User: The target is a DUF6471 domain-containing protein from Alteromonadaceae: MDRNQWRMAVQRIVRSEMSIRGVKYQGLSDRLAEVGIDQTADNLRNKVNKGILGADLLLQILFVLNARALSVETIASVLDEHE

The starting antibody Fv is: VH: EVQLVESGGGLIQPGGSLRLSCVVSGFTVSSYNMSWIRQAPGKGLEWVSVIATTGSTYYADSVKGRFTISRDSSQNTLYLQMNSLRAEDTAVYYCARLLLAFDAWGQGTLVTVSS VL: DIQMTQSPSPLSASVGDRVTITCQASQDEGSFYNWYQQKPGKAPKLLIHDINNLQAGVPSRFSGSGSGTDFTFTISSLQPEDIATYYCQQQKKHRSTFGGGTKVEIK

Folding the sequences together gives this model.
């Protein structure tokens, strides 16, 4: 697996949770602000699109989206979609 | 083990002042957004104020300019300074922790504003 | 302040009935919509956060759903201990707005 496949997995996981909640990047920015995390909608869009965000920001995003448990099976499934 | 205990309520005449306190335990008061919510006798819940983890403060229009929310991390205590009290401020005042929703509440302290 | 419009109020039902409470708000992307239970003389208790997420220890007969401007709270089989007033609430931009409440009684 190359680094691009892992970056695409991050993107797909976050976008999937956003879609389930009907939350776009301005809404995600607003949710993060509720818990004291300052990220603009444009900055979030760029980081998620590239799949390059710190592990702390990923956890914060999943937290404010009330994301389902992130299992190894889910990660493997998302990686297989890229192939 | 999360506990919130309000105090400082009582009977006061219109135009008077009171300071409410909320001592918290099981968490640090500055680590969460902290809020005051009130309920007039026989009425619904009304949000009053919040202090965010950043220290920024926000108020309902009905209390803006009269009430001040603050906290003291060394005493693990949230405060509500209420000035220029009116009869419509009569309510049970709850202290609550805000984590996406109000997930922990105190039992409330009664403020009665009456001549 | 824009009010959350909550209905019905009050509500009478029999033990075992399916109870449904609704709230309407302006759809606001990124808002959290929550449900609370309050028994007489007690502080409110959070039951459901962000539309449909049950708090730990909350019985599975309680559920939430909704989209757009309409949000629903359901008790699948009303129990005697469910006599309480229920509130919906919107949370966004550090501001909170509660619905007017629904008092649920056993007939």
């Amino acid at each position: 697996m190359d680094r691009n496949q892992w970056r695409m997995a991050v993107q797909r996981i976050v976008r999937s949770e956003m879609s389930i909640r009907g939350v776009k990047y301005q809404g995600l920015s607003d949710r993060l602000a509720e818990v004291g995390i300052d990220q603009t909608a444009d900055n979030l869009r760029n980081k998620v699109n590239k799949g390059i965000l710190g592990a702390d920001l990923l956890l914060q995003i999943l937290f404010v989206l009330n994301a389902r448990a992130l299992s190894v099976e889910t990660i493997a499934s998302v990686l297989d979609e890229h192939e | 083990e999360v506990q919130l205990v309000e105090s400082g309520g009582g009977l006061i005449q219109p135009g008077g002042s009171l300071r409410l306190s909320c001592v918290v335990s099981g968490f640090t008061v500055s680590s969460y957004n902290m809020s005051w919510i009130r309920q007039a006798p026989g009425k619904g819940l009304e949000w009053v104020s919040v202090i965010a983890t950043t220290g920024s403060t926000y108020y309902a229009d009905s209390v803006k300019g009269r009430f001040t929310i603050s906290r003291d991390s060394s005493q693990n205590t949230l405060y509500l300074q209420m000035n220029s009290l009116r009869a419509e401020d009569t309510a049970v005042y709850y202290c609550a922790r805000l984590l996406l929703a109000f997930d922990a509440w105190g039992q409330g302290t009664l403020v009665t504003v009456s001549s | 302040d824009i009010q959350m419009t909550q209905s019905p109020s009050p509500l009478s039902a029999s033990v075992g009935d399916r109870v449904t409470i609704t709230c309407q708000a302006s759809q606001d992307e990124g808002s959290f919509y929550n449900w609370y239970q309050q028994k007489p003389g007690k502080a409110p208790k959070l039951l459901i956060h962000d539309i449909n997420n049950l708090q730990a220890g909350v019985p599975s007969r309680f559920s939430g759903s909704g989209s757009g401007t309409d949000f629903t709270f359901t008790i699948s089989s009303l129990q005697p201990e469910d006599i309480a007033t229920y509130y919906c609430q919107q949370q966004k931009k550090h501001r909170s707005t509660f619905g007017g409440g629904t008092k649920v009684e056993i007939k």

How does it sit?

Model: All poses and outcomes here are computed, not measured. Numbering is sequential along each chain; antibody residues carry VH or VL, and the rest are the target's.

The light chain meets a helix bearing Asp30, Arg31 and Glu34. VL Asp50 forms a salt bridge with Arg31 and hydrogen-bonds to loop residue Asn66, while VL Lys92 pairs with Asp30. VL Phe32 lies against Arg31 and Glu34, and VL Glu29 reaches the backbone of Lys24. Glu34 makes hydrogen bonds with VH Asn33 and VL Gln91, Lys93 and His94. On another helix, Phe63 meets VH Leu99 and Leu100.

User: What happens with VH T53V and VL H94Y?

Model: This candidate is expected to reduce affinity. VH Thr53 only grazes Gly36, but VL His94 rests on Glu34 and bonds to it through the backbone. Tyrosine may fit poorly there, though without a reliable pose the cause stays open.

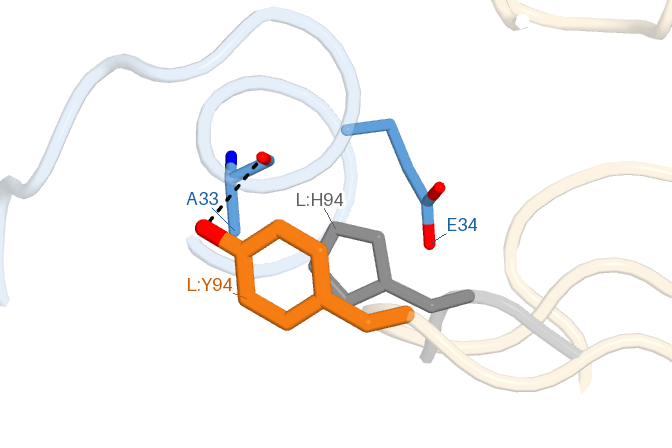
VL H94Y beside Ala33 and Glu34, with the old side chain gray, the new one orange and target residues blue. Only one of the repeated predictions is pictured each time, with dashes for its possible hydrogen bonds; some don't hold up in repeat predictions, and the text doesn't count them.

User: And VL D50S with VL N53R?

Model: The pair is predicted to be strongly deleterious, and no dependable pose emerges. Serine gives up the charge that pairs with Arg31, while arginine adds positive charge near Asn66. Both could make the surface less welcoming to Arg31.

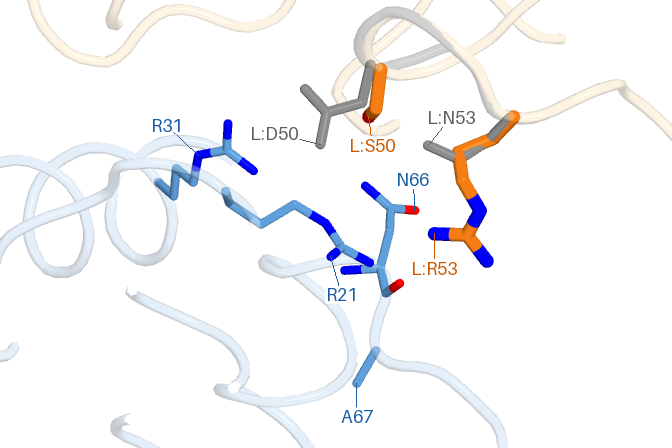
VL D50S and N53R laid onto the earlier pose, near Arg31 and Asn66.

User: What about VL E29K and VL D50E?

Model: They are expected to reduce affinity sharply. The pose is uncertain, but lysine would bring like charge toward Lys24, and the longer glutamate may not match VL Asp50's spacing to Arg31 and Asn66.

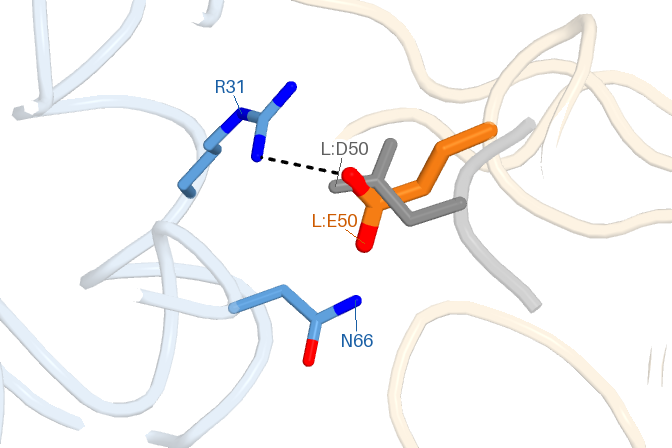
VL D50E beside Arg31 and Asn66.

User: How do VL E29D and VL S31A fare?

Model: They are predicted to be beneficial, and this becomes the running best. Both in CDR-L1, they preserve the hydrogen bonds to Lys24 and Arg31. VL Asp29 trades packing against Lys24 and Gly27 for Val23, and adds its own backbone bond to Arg31. The shorter acid may seat the loop better, though the mutations share the credit.

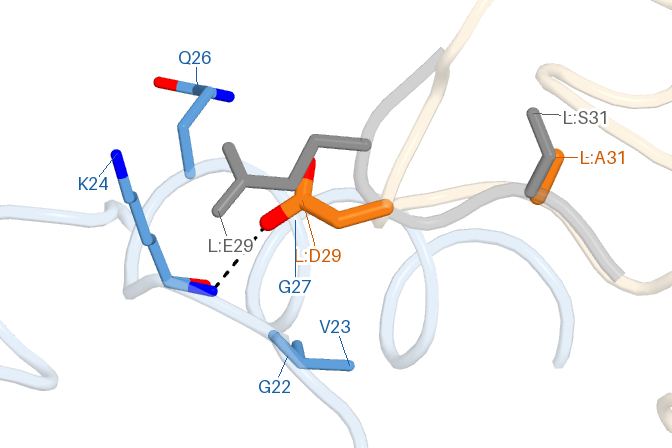
VL E29D and S31A near Val23, Lys24 and Gly27.

User: On that background, what about VH L99R and VL F32I?

Model: These are expected to reduce affinity greatly. Arginine only skims Phe63, and VH Leu100 shifts from that ring to Val64. In the running best, VL Phe32 spans Arg31, Glu34 and Val64; isoleucine reaches only Arg31. Lost nonpolar packing is a plausible cause.

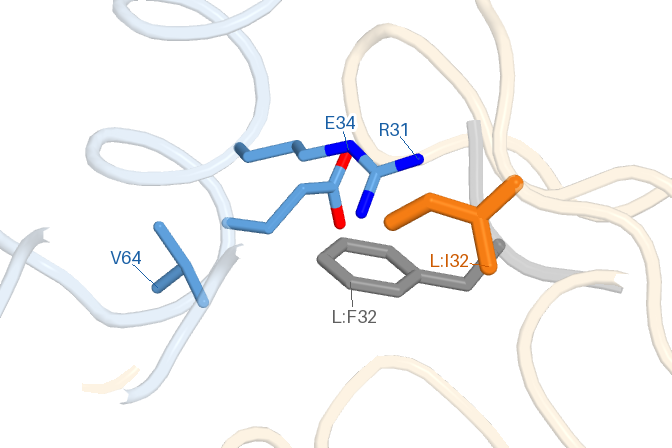
VL F32I with Arg31, Glu34 and Val64.

User: And VL A31T with VL F32R?

Model: This candidate is predicted to be highly deleterious and has no trustworthy pose. Threonine adds a branch where the backbone bonds to Arg31, and arginine puts like charge beside that same residue. Either might disturb the fit.

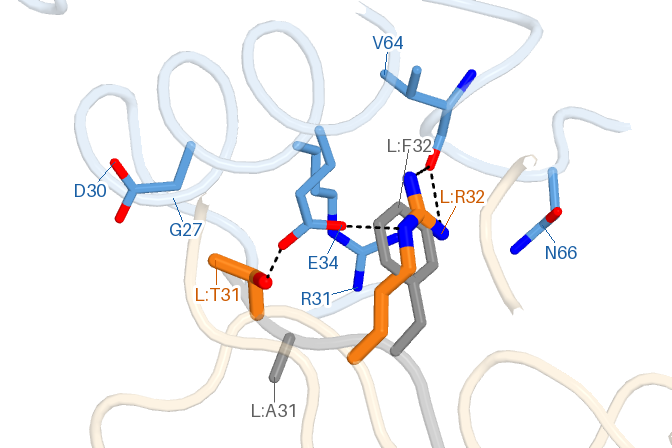
VL A31T and F32R near Arg31, Glu34 and Val64.

User: What do VH L100Q and VL F32M do?

Model: Together they are predicted to be neutral, so the running best stands. Methionine keeps only the Arg31 contact. Glutamine loses leucine's contact with Val35 but stays against Phe63, hydrogen-bonding to its backbone and to Asn66. Those bonds may offset the lost packing.

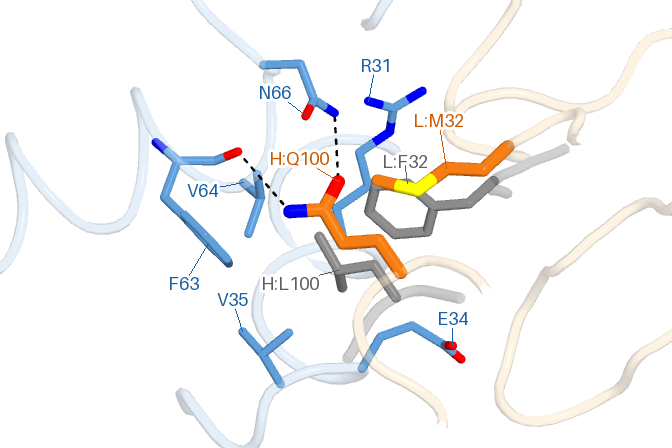
VH L100Q and VL F32M near Arg31, Phe63 and Asn66.

User: How about VL G30R and VL F32W?

Model: They are expected to reduce affinity substantially. VL Gly30 lies just off Gly27, Asp30 and Arg31, so enlarging it and VL Phe32 could crowd the helix. The pose is too uncertain to confirm this.

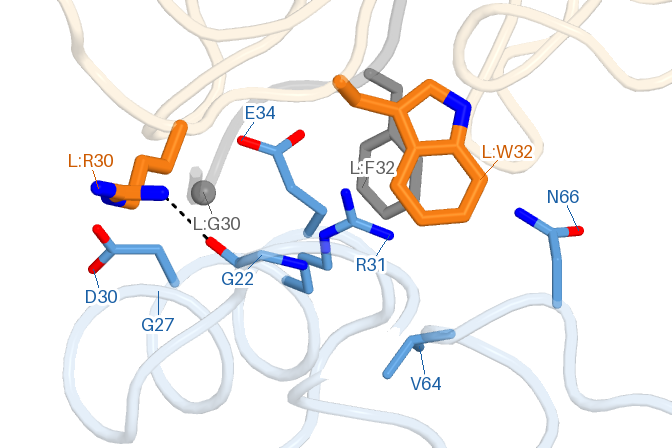
VL G30R and F32W near Gly27, Asp30 and Arg31.

User: And VH T53H with VL D29S?

Model: The combination is predicted to be strongly deleterious. Histidine gains a hydrogen bond to Val35's backbone, but serine loses aspartate's contacts with Val23, Lys24 and Arg31. That loss probably outweighs the gain.

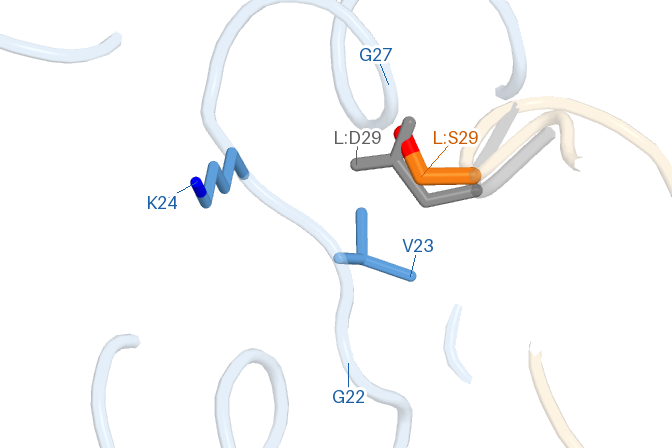
VL D29S near Val23, Lys24 and Gly27.

User: What about VH N33T and VL D29N?

Model: These are expected to reduce affinity steeply. Threonine drops the hydrogen bond to Glu34's backbone. Asparagine, although aspartate's size, merely brushes Val23, Lys24 and Arg31. Two separate attachments appear to loosen at once.

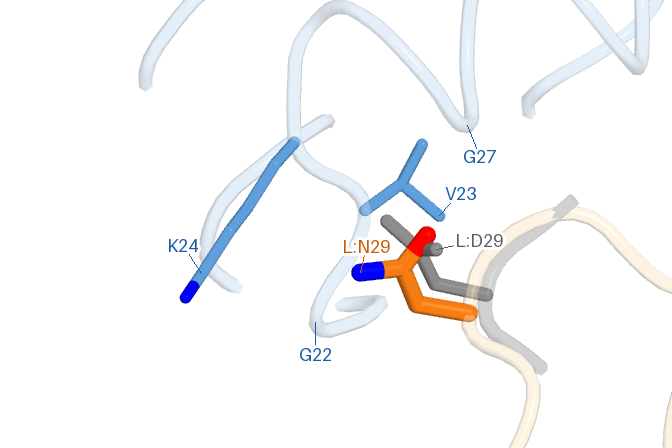
VL D29N beside Gly22, Val23, Lys24 and Gly27.

User: How do VH L99A and VL Q91F compare?

Model: They are predicted to be deleterious. Alanine no longer reaches Phe63, and phenylalanine leans on Glu34 without glutamine's hydrogen bond. VH Asn33 loses its bond to Glu34 too. New CDR-L1 bonds to Gly27 and Arg31 apparently cannot compensate.

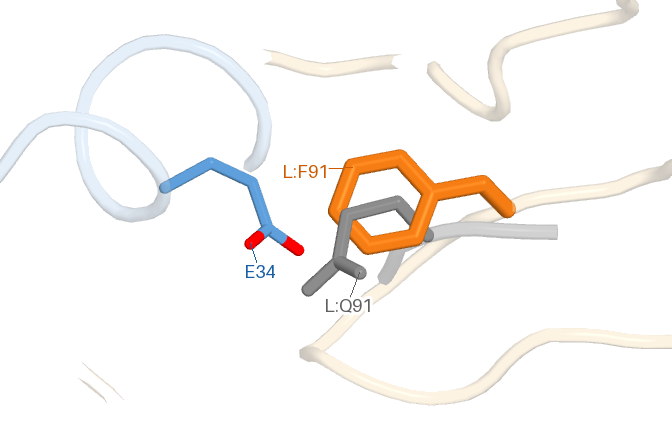
VL Q91F beside Glu34.

User: And VL F32R with VL Q91L?

Model: This pair is expected to reduce affinity markedly. Arginine forms a salt bridge with Glu34 and bonds to Val64's backbone, but sits against the like-charged Arg31. Leucine loses the glutamine's hold on Glu34. Repulsion and the missing bond may outweigh the new contacts.

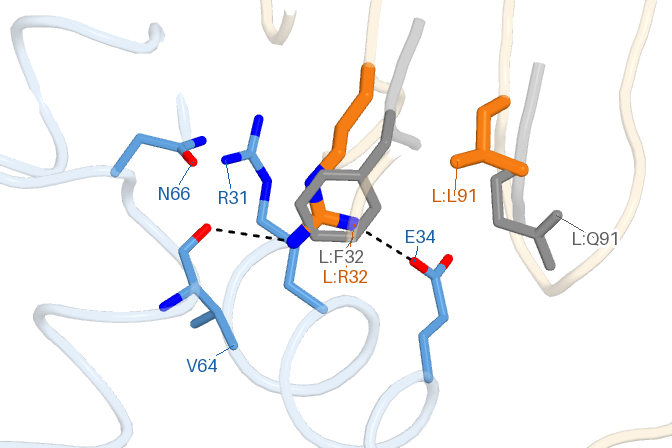
VL F32R and Q91L with Arg31, Glu34 and Val64.

User: What about VL G30L and VL F32M?

Model: They are predicted to be very deleterious, with no convincing pose. Since the methionine was tolerated alongside VH L100Q, suspicion falls on replacing the glycine beside the Arg31 helix, although the glutamine may have masked a cost.

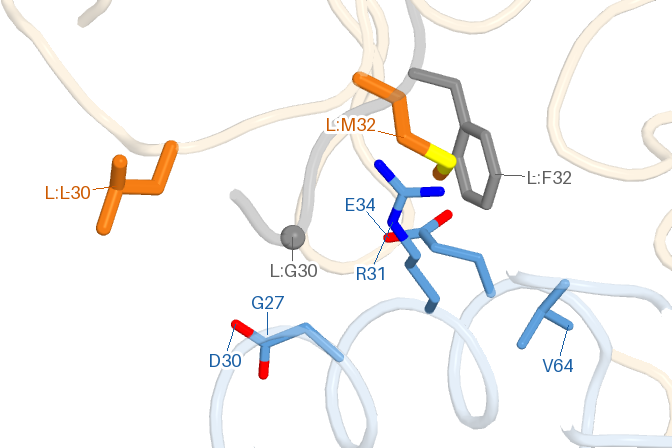
VL G30L and F32M near Gly27, Asp30 and Arg31.

User: And VL A31S with VL F32W?

Model: These are expected to reduce affinity considerably. Serine loses the backbone bond to Arg31, tryptophan exchanges Glu34 for Asn66, and VH Leu100 leaves Phe63. Serine made that bond in the starting design, so the larger ring may be displacing its neighbors.

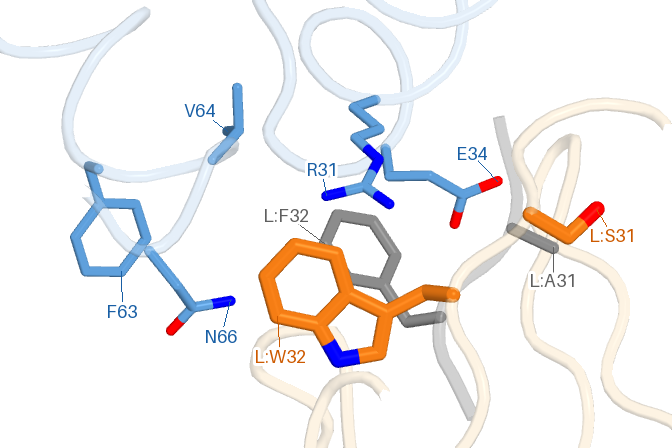
VL A31S and F32W near Arg31, Glu34, Val64 and Asn66.

User: What do VH L100M and VL K92R do?

Model: They are expected to enhance affinity and are carried into the running best. Methionine keeps Phe63 and swaps Val35 for Val64, while VL Asp50 gains packing against Asn66. VL Lys92 is by now only loosely near Asp30 and Glu34, and arginine just grazes Glu34. The flexible methionine may suit this nonpolar patch, but its effect is not isolated.

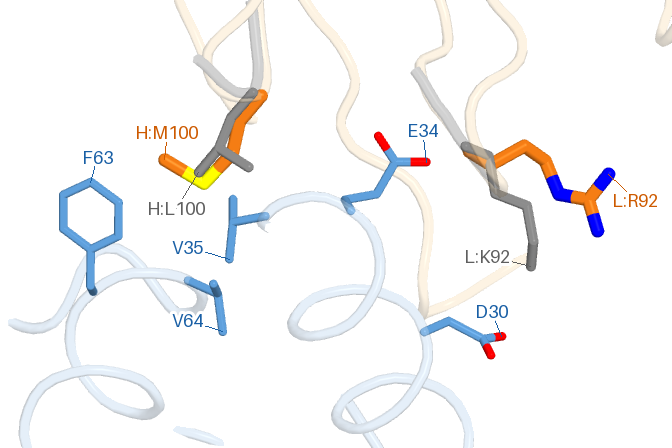
VH L100M and VL K92R near Glu34, Phe63 and Val64.

User: And VL D29N with VL R92K?

Model: That is predicted to be deleterious. Asparagine again gives up the bonds to Lys24 and Arg31, and VL Phe32 loses Val64. Lysine, like arginine, hardly contacts Glu34, so removing the acid is the likelier cause.

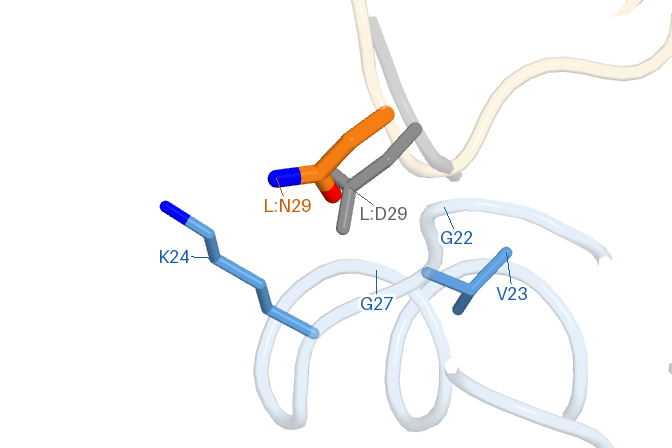
VL D29N near Val23, Lys24 and Gly27.

User: Which design comes out best overall?

Model: The one with VL E29D, S31A and K92R plus VH L100M: VH: EVQLVESGGGLIQPGGSLRLSCVVSGFTVSSYNMSWIRQAPGKGLEWVSVIATTGSTYYADSVKGRFTISRDSSQNTLYLQMNSLRAEDTAVYYCARLLMAFDAWGQGTLVTVSS VL: DIQMTQSPSPLSASVGDRVTITCQASQDDGAFYNWYQQKPGKAPKLLIHDINNLQAGVPSRFSGSGSGTDFTFTISSLQPEDIATYYCQQQRKHRSTFGGGTKVEIK

It is predicted to bind far better than the start, with moderate confidence in the modelled interface.

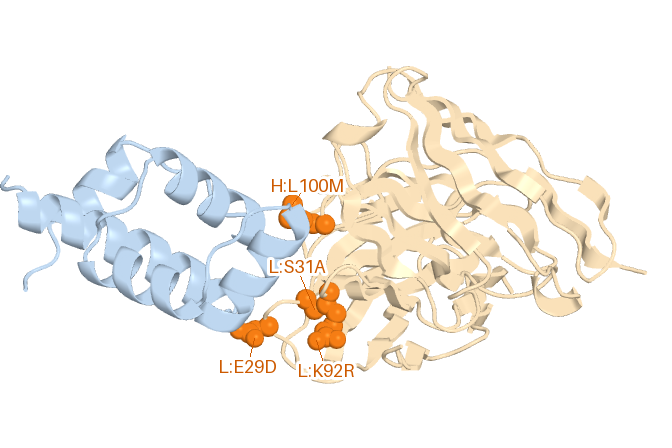
The whole final complex, with the target pale blue, the binder pale orange and side chains changed from the start as orange spheres.

User: What does this target want from a binder?

Model: The mutations came in pairs, so individual preferences are inferred. Around Lys24 and Arg31, the predictions favor a short acid at VL 29, glycine at VL 30, a small residue at VL 31 and phenylalanine at VL 32. They favor keeping VL Asp50 between Arg31 and Asn66, and hydrogen-bonding partners for Glu34, notably VH Asn33, VL Gln91 and the backbone of VL 93 and 94. Phe63 and Val64 suit leucine at VH 99 and methionine at VH 100, where glutamine also seems tolerable.

They disfavor removing either acid, adding positive charge beside Arg31, enlarging CDR-L1 side chains against the helix, and giving up established bonds or packing for one new contact.